Designing a minibinder against a Paracoccaceae head-tail joining protein

The target was a head-tail joining protein from Paracoccaceae, or possibly one domain of it. The site combined a largely hydrophobic helix with neighboring strands and loops rich in charged side chains.

Target sequence: MTAFAAALDALFADAHLARDVVYTAEGGAPSLVRAILRRPDDVTGFGEAHISSQTTRLDLRLAEVANPRPGDRIEIDGDAFLIQGEPVRDRGRLVWTVELCPA

Starting binder, 64 residues: NMRKEARKIYLAIIEAYDKGEPIEVKVDMSEEDVEKFFKKLFNNANINFEYDEETKRLKIFFER

Predicted complex (target, then binder):
């Protein structure tokens, strides 16, 4: 558990894997957090002719965002998104996966 | 590209952790780049890997 949490810190610090995003809870102040962007085709990524425009998902560490809620705001490279639906938490209670829709 | 390959490794690490069993993925990386990626995790995790650059098969597993 502790070793895996430390590995997650290293993964979320990686410049190729993770990026800075601005997270704002409804009624809260914006904060800069590390996030890993998931694409619908990441699992099958072979043979695609173009990048899919399907729903984007984002992984956040609980240590940085304890309780993301539907309607909370995420800004990625100046583009605004809202969390849609209920965030999903991993079994280890270390990572949230959230689904994004344009704001 | 390295961003896409890194995401594959990340997802495999998560799956290996969640299931408690080895996970194998195919990545288009040199053996050196795979070693560099996992070296960043060196002192922070009991994450292990086996990579065959010829077949591009990367196996990820946790050791107790």
């Amino acid at each position: 558990m502790t070793a895996f949490a430390a590995a997650l810190d290293a993964l979320f610090a990686d410049a190729h894997l993770a990026r800075d995003v601005v997270y704002t809870a409804e009624g809260g102040a914006p904060s800069l957090v590390r996030a890993i962007l998931r694409r619908p085709d990441d699992v099958t990524g072979f043979g695609e002719a173009h990048i899919s425009s399907q729903t984007t998902r984002l992984d956040l560490r609980l240590a940085e965002v304890a309780n993301p809620r539907p309607g909370d705001r995420i800004e990625i490279d100046g583009d605004a998104f809202l969390i849609q639906g209920e965030p999903v938490r991993d079994r280890g209670r270390l990572v949230w996966t959230v689904e994004l829709c344009p704001a | 590209n390295m961003r896409k390959e890194a995401r594959k490794i990340y997802l495999a690490i998560i799956e290996a952790y969640d299931k408690g069993e080895p996970i194998e993925v195919k990545v288009d990386m040199s053996e050196e780049d795979v070693e560099k990626f996992f070296k960043k995790l060196f002192n922070n995790a009991n994450i292990n890997f086996e990579y065959d650059e010829e077949t591009k098969r990367l196996k990820i597993f946790f050791e107790r």

The binder's first helix reached from target H16 and L17, past I36 and D59, to F4. Its second helix lay against target A6, A7, A10 and L11. None of these binders was made or assayed; structures and outcomes alike were computed. Each round altered the baseline, meaning the best design so far.

1. The opening round combined R3->P, Y17->M and N44->F. In the binder's first helix, R3 had touched target H16 and Y17 target F4; in the second, N44 had touched target A6. Think of this trio as a predicted downgrade to binding; it was dropped. Binder F44 spread over target A3, A6 and A7, but binder M2 and A45 lost their contacts. Proline may have disturbed the start of the helix, though no mutation could be blamed individually.

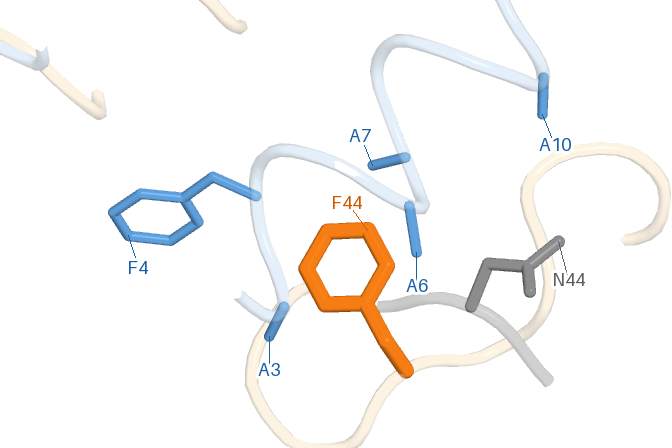
N44->F is shown with the old side chain in gray, the new one in orange, and target A3, F4, A6, A7 and A10 in blue. Each close-up shows one of several predicted models, with close polar atoms joined by dashes; the text follows the consensus of the predictions, so the two can differ.

2. Consider Y10->F, in the first helix. The tyrosine had nestled among target L11, F12, L17 and I36 and hydrogen-bonded to D59. Predicted affinity fell sharply, and the baseline stood. The variant could not be placed reliably on the target. Since phenylalanine lacks only the hydroxyl, the bond to target D59 was probably an anchor.

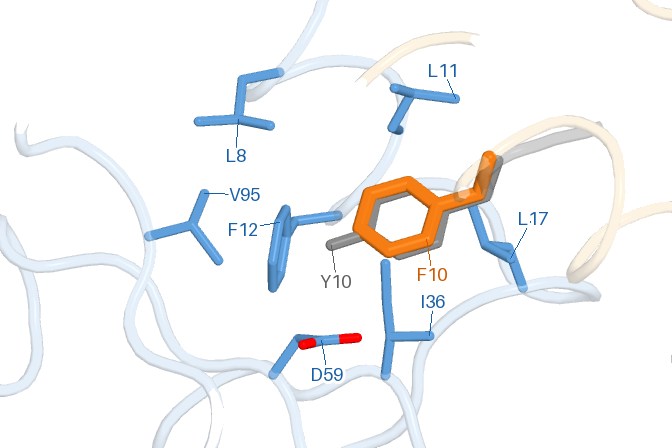
Y10->F is shown among target L11, F12, L17, I36 and D59.

3. K19->T changed a first-helix lysine that only grazed target R91. The resulting sequence was predicted to bind about as tightly as the baseline and was not kept. Threonine also just brushed R91, suggesting a peripheral position, and binder A45 slipped off target A7 at no evident cost.

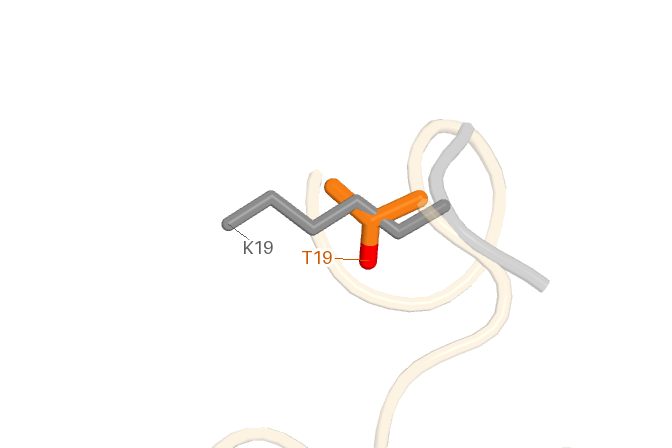
K19->T is shown with no target residue near enough to draw.

4. K4->Y, Y10->V and N44->E came together. Binder K4 had lacked a steady partner, Y10 had filled the pocket by target D59, and N44 had met target A6. Think of the set as a large downgrade in modelled binding; it was discarded. No dependable binding arrangement emerged. Given round 2, losing the tyrosine could have been enough.

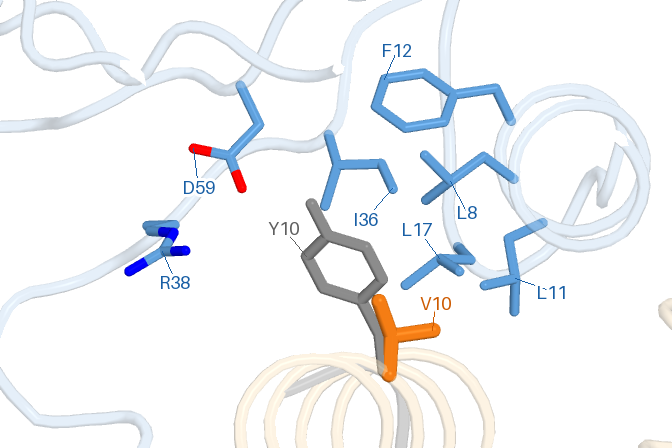
Y10->V is shown near target L11, F12, L17, I36 and D59, with the variant laid onto the earlier design's pose.

5. Consider I14->M, where the first-helix isoleucine had rested on target F4. Predicted affinity rose, and this became the baseline. Methionine kept F4 and reached target D90 and V95, probably because it is longer and more flexible. Binder Y17 also picked up target L94 and binder I47 met target F4, while binder A45 left target A7.

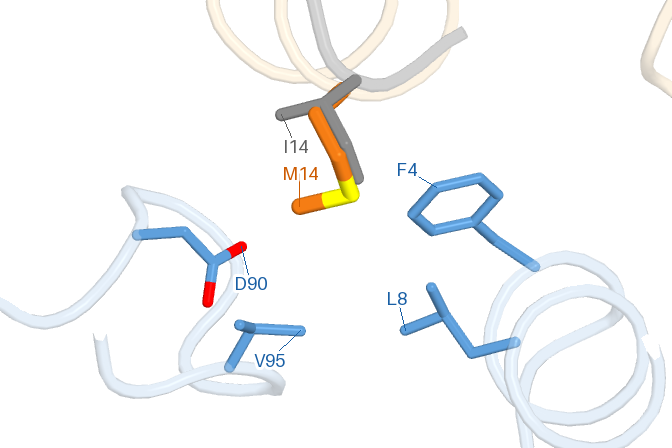
I14->M is shown beside target F4, L8, D90 and V95.

6. Y10->K replaced the ring that lay against target L11, F12, L17 and I36 and bonded to D59. The lysine-containing sequence was predicted to bind far more loosely, so tyrosine stayed. Its placement on the target was uncertain. Lysine can pair with aspartate, but here it probably brought charge into greasy surroundings without filling the ring's space.

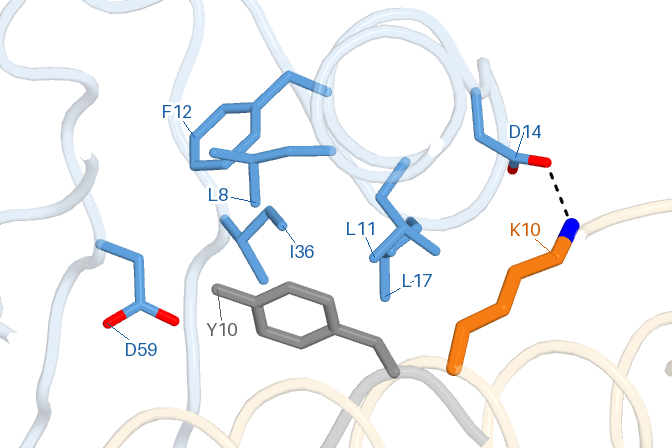
Y10->K is shown among target L11, F12, L17, I36 and D59.

7. L41->N altered a second-helix leucine that leaned on target L11. Think of it as a downgrade to predicted binding; leucine was retained. Asparagine touched target A10 and L11, and binder F42 gained target A7 and L11. Those additions apparently could not offset putting a polar amide on a nonpolar surface.

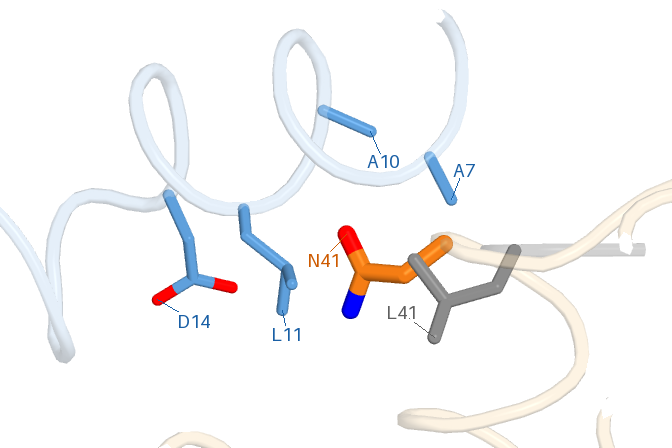
L41->N is shown beside target A7, A10, L11 and D14.

8. Consider R7->V, in the first helix. In this baseline the arginine had touched target L17, without its original salt bridge to target D42. Computed affinity increased, and the mutation was carried forward. Valine preserved the L17 contact, while binder R3 formed a salt bridge with target D42 and a hydrogen bond to the backbone of target L37, despite nearing the positive target R39. The smaller side chain may have made room for R3.

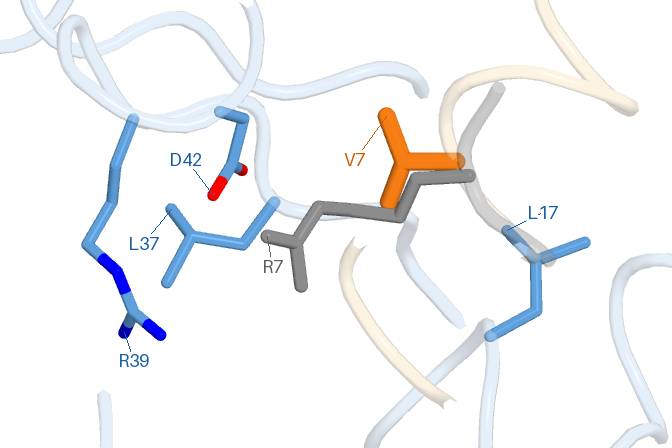
R7->V is shown with target L17, L37, R39 and D42.

9. Y17->T exchanged the first-helix ring that sat against target F4. The sequence with threonine was expected to bind more loosely and was set aside. Threonine still reached F4, but a short polar side chain probably covered that aromatic surface less well.

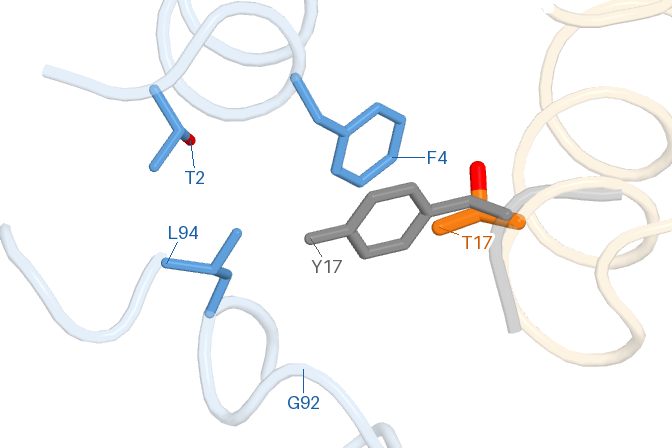
Y17->T is shown near target T2, F4, G92 and L94.

10. A6->K and K40->P changed both helices. Binder A6 had touched target L17, and binder K40 had formed a salt bridge with target D14. Think of the pair as a predicted upgrade; both entered the baseline. Binder K6 kept L17, took over the bridge to D14 and hydrogen-bonded to target H16. Binder P40 merely skimmed target A10, and binder F37 gained target L17. The new lysine offered a plausible explanation, but neither mutation was tried alone.

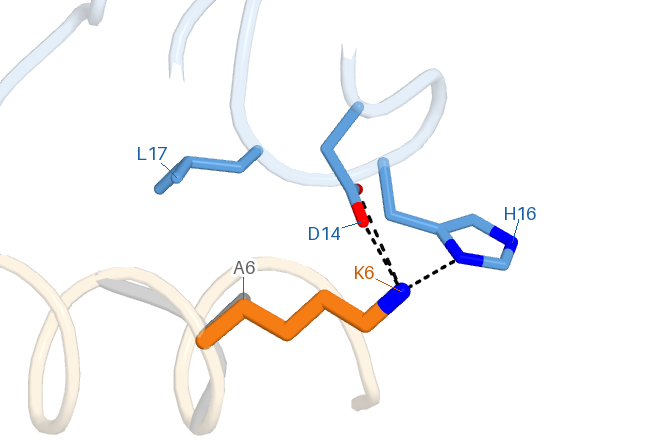
A6->K is shown with target D14, H16 and L17.

11. Consider F37->Y, at a second-helix ring seated on target L11 and L17. Predicted affinity dropped steeply, and phenylalanine stayed. Tyrosine made no lasting target contact, and binder N44 lost target A6 and A7. The added hydroxyl probably could not be accommodated in this snug, nonpolar spot.

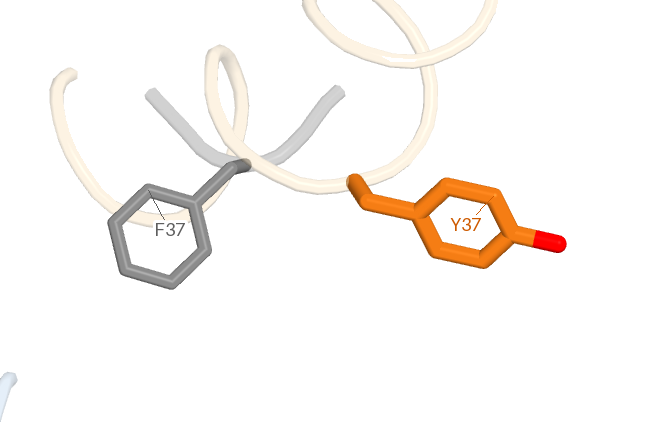
F37->Y is shown with the old binder laid onto the new pose and no target residue close enough to draw.

12. D52->N removed a charge from the binder's second strand, at a residue with no stable target contact. The sequence bound with essentially unchanged tightness in the prediction and was not adopted. Asparagine likewise stayed off the target, which likely explained the indifference.

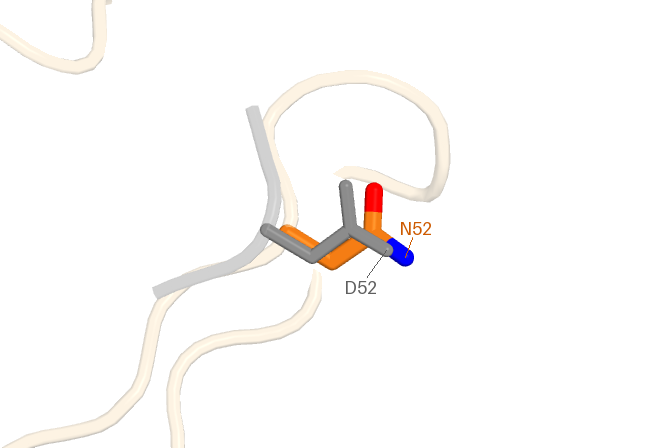
D52->N is shown with no target residue within drawing range.

13. L41->W enlarged the second-helix residue then lying on target A7 and L11. Think of this as a major downgrade to computed binding; it was rejected. Tryptophan retained L11 but lost A7, as did binder N44. Its bulk may have wedged the facing helices apart. Together with round 7, this suggested that both size and hydrophobicity mattered.

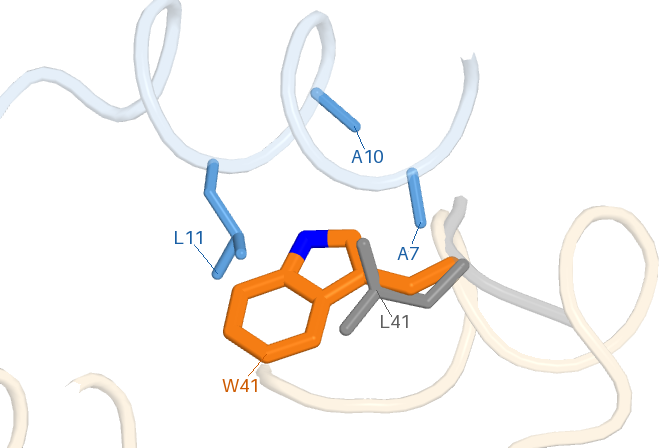
L41->W is shown beside target A7, A10 and L11.

14. Consider A16->L, Y17->F and N44->V together. Binder A16 had made no steady contact, Y17 had touched target F4, and N44 target A6 and A7. Predicted affinity rose, and all were kept. Binder F17 covered target A3, F4 and A7, V44 touched target A6, and L16 remained off the interface. Binder V7 gained target R38, while binder I13 and F62 left target F4. Less polar side chains may have suited the alanine-rich target helix, though the credit could not be divided.

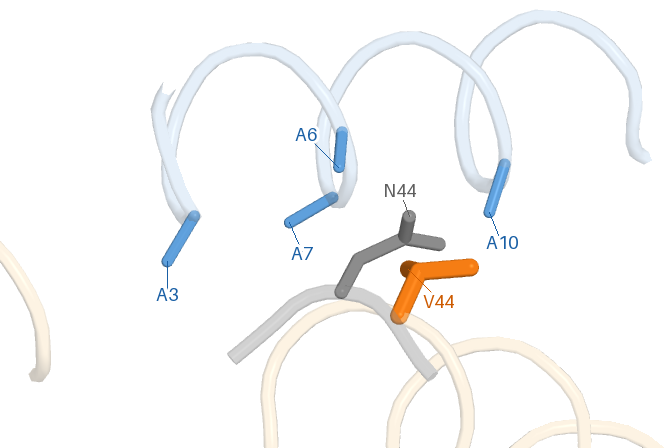
N44->V is shown with target A3, A6, A7 and A10.

15. L41->M and A45->G both lay in the second helix, where leucine had contacted target A7 and L11, and alanine target A3 and A7. The sequence containing them was predicted to bind more loosely and was dropped. Methionine kept leucine's partners, but glycine scarcely reached A3, and binder V7 lost target R38. Glycine may have cost packing and helix stability, or methionine may have fitted less neatly.

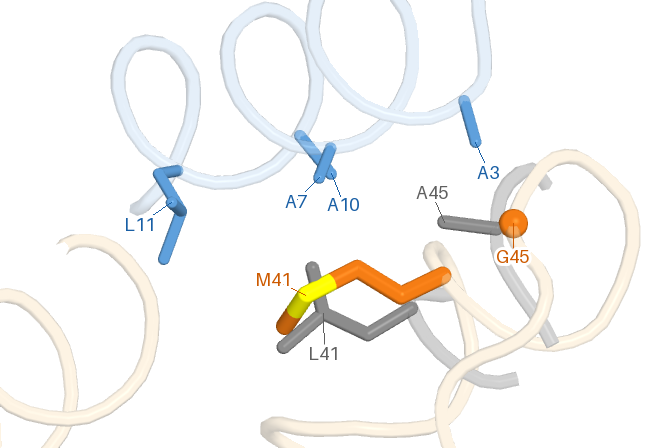
L41->M and A45->G are shown with target A3, A7, A10 and L11.

16. K6->Y, V7->A and Y10->T reworked the first helix. Binder K6 had engaged target D14, H16 and L17; V7, target L17 and R38; and Y10, the pocket by target D59. Think of these as a large predicted downgrade; the baseline remained. No trustworthy pose was found, as with every replacement of Y10, although the other mutations may have contributed.

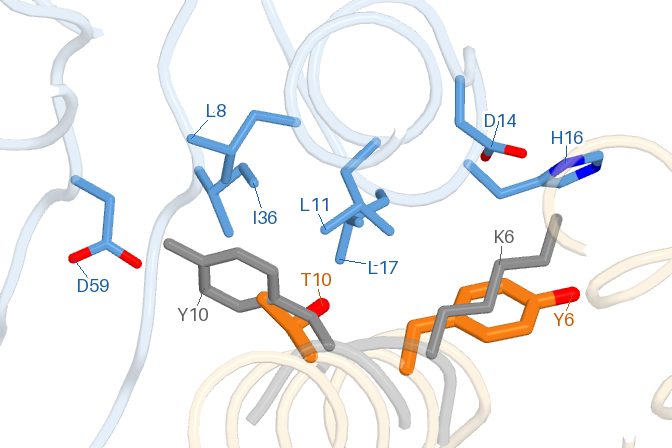
Y10->T and K6->Y are shown with target L11, D14, H16, L17, I36 and D59.

The best design came from round 14 and carried A6->K, R7->V, I14->M, A16->L, Y17->F, K40->P and N44->V. It was predicted to bind far better than the start, with a confidently modelled interface.

Final binder: NMRKEKVKIYLAIMELFDKGEPIEVKVDMSEEDVEKFFKPLFNVANINFEYDEETKRLKIFFER

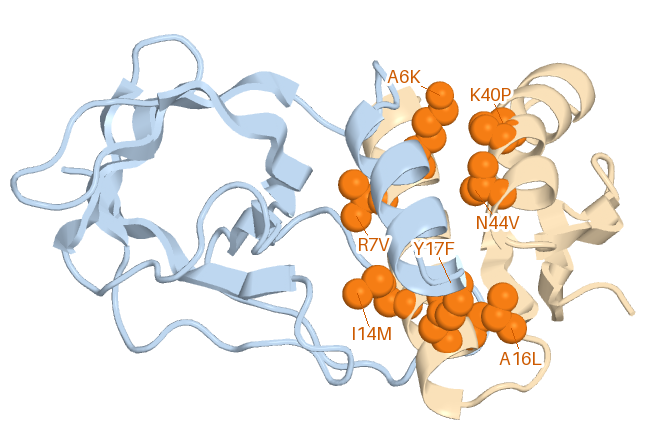
The whole final complex is shown with the target in pale blue, the binder in pale orange, and side chains that differ from the start as orange spheres.

Above all, the predictions favored tyrosine at binder position 10, with its ring against target L11, L17 and I36 and its hydroxyl bonded to D59. Around it they favored hydrophobic binder residues of suitable size: V7 on target L17, M14 and an aromatic residue at 17 on target F4, and F37 and L41 on target L11. At the polar edge, the preferred designs paired binder R3 with target D42 and binder K6 with target D14, although K6, like V44, was only tried in combination.

The predictions disfavored replacing binder Y10, adding a hydroxyl to F37, shrinking position 17 to threonine, and making position 41 polar or very bulky. In effect, they favored well-fitted nonpolar side chains along the target's helix, with polar groups placed where the target offered a partner.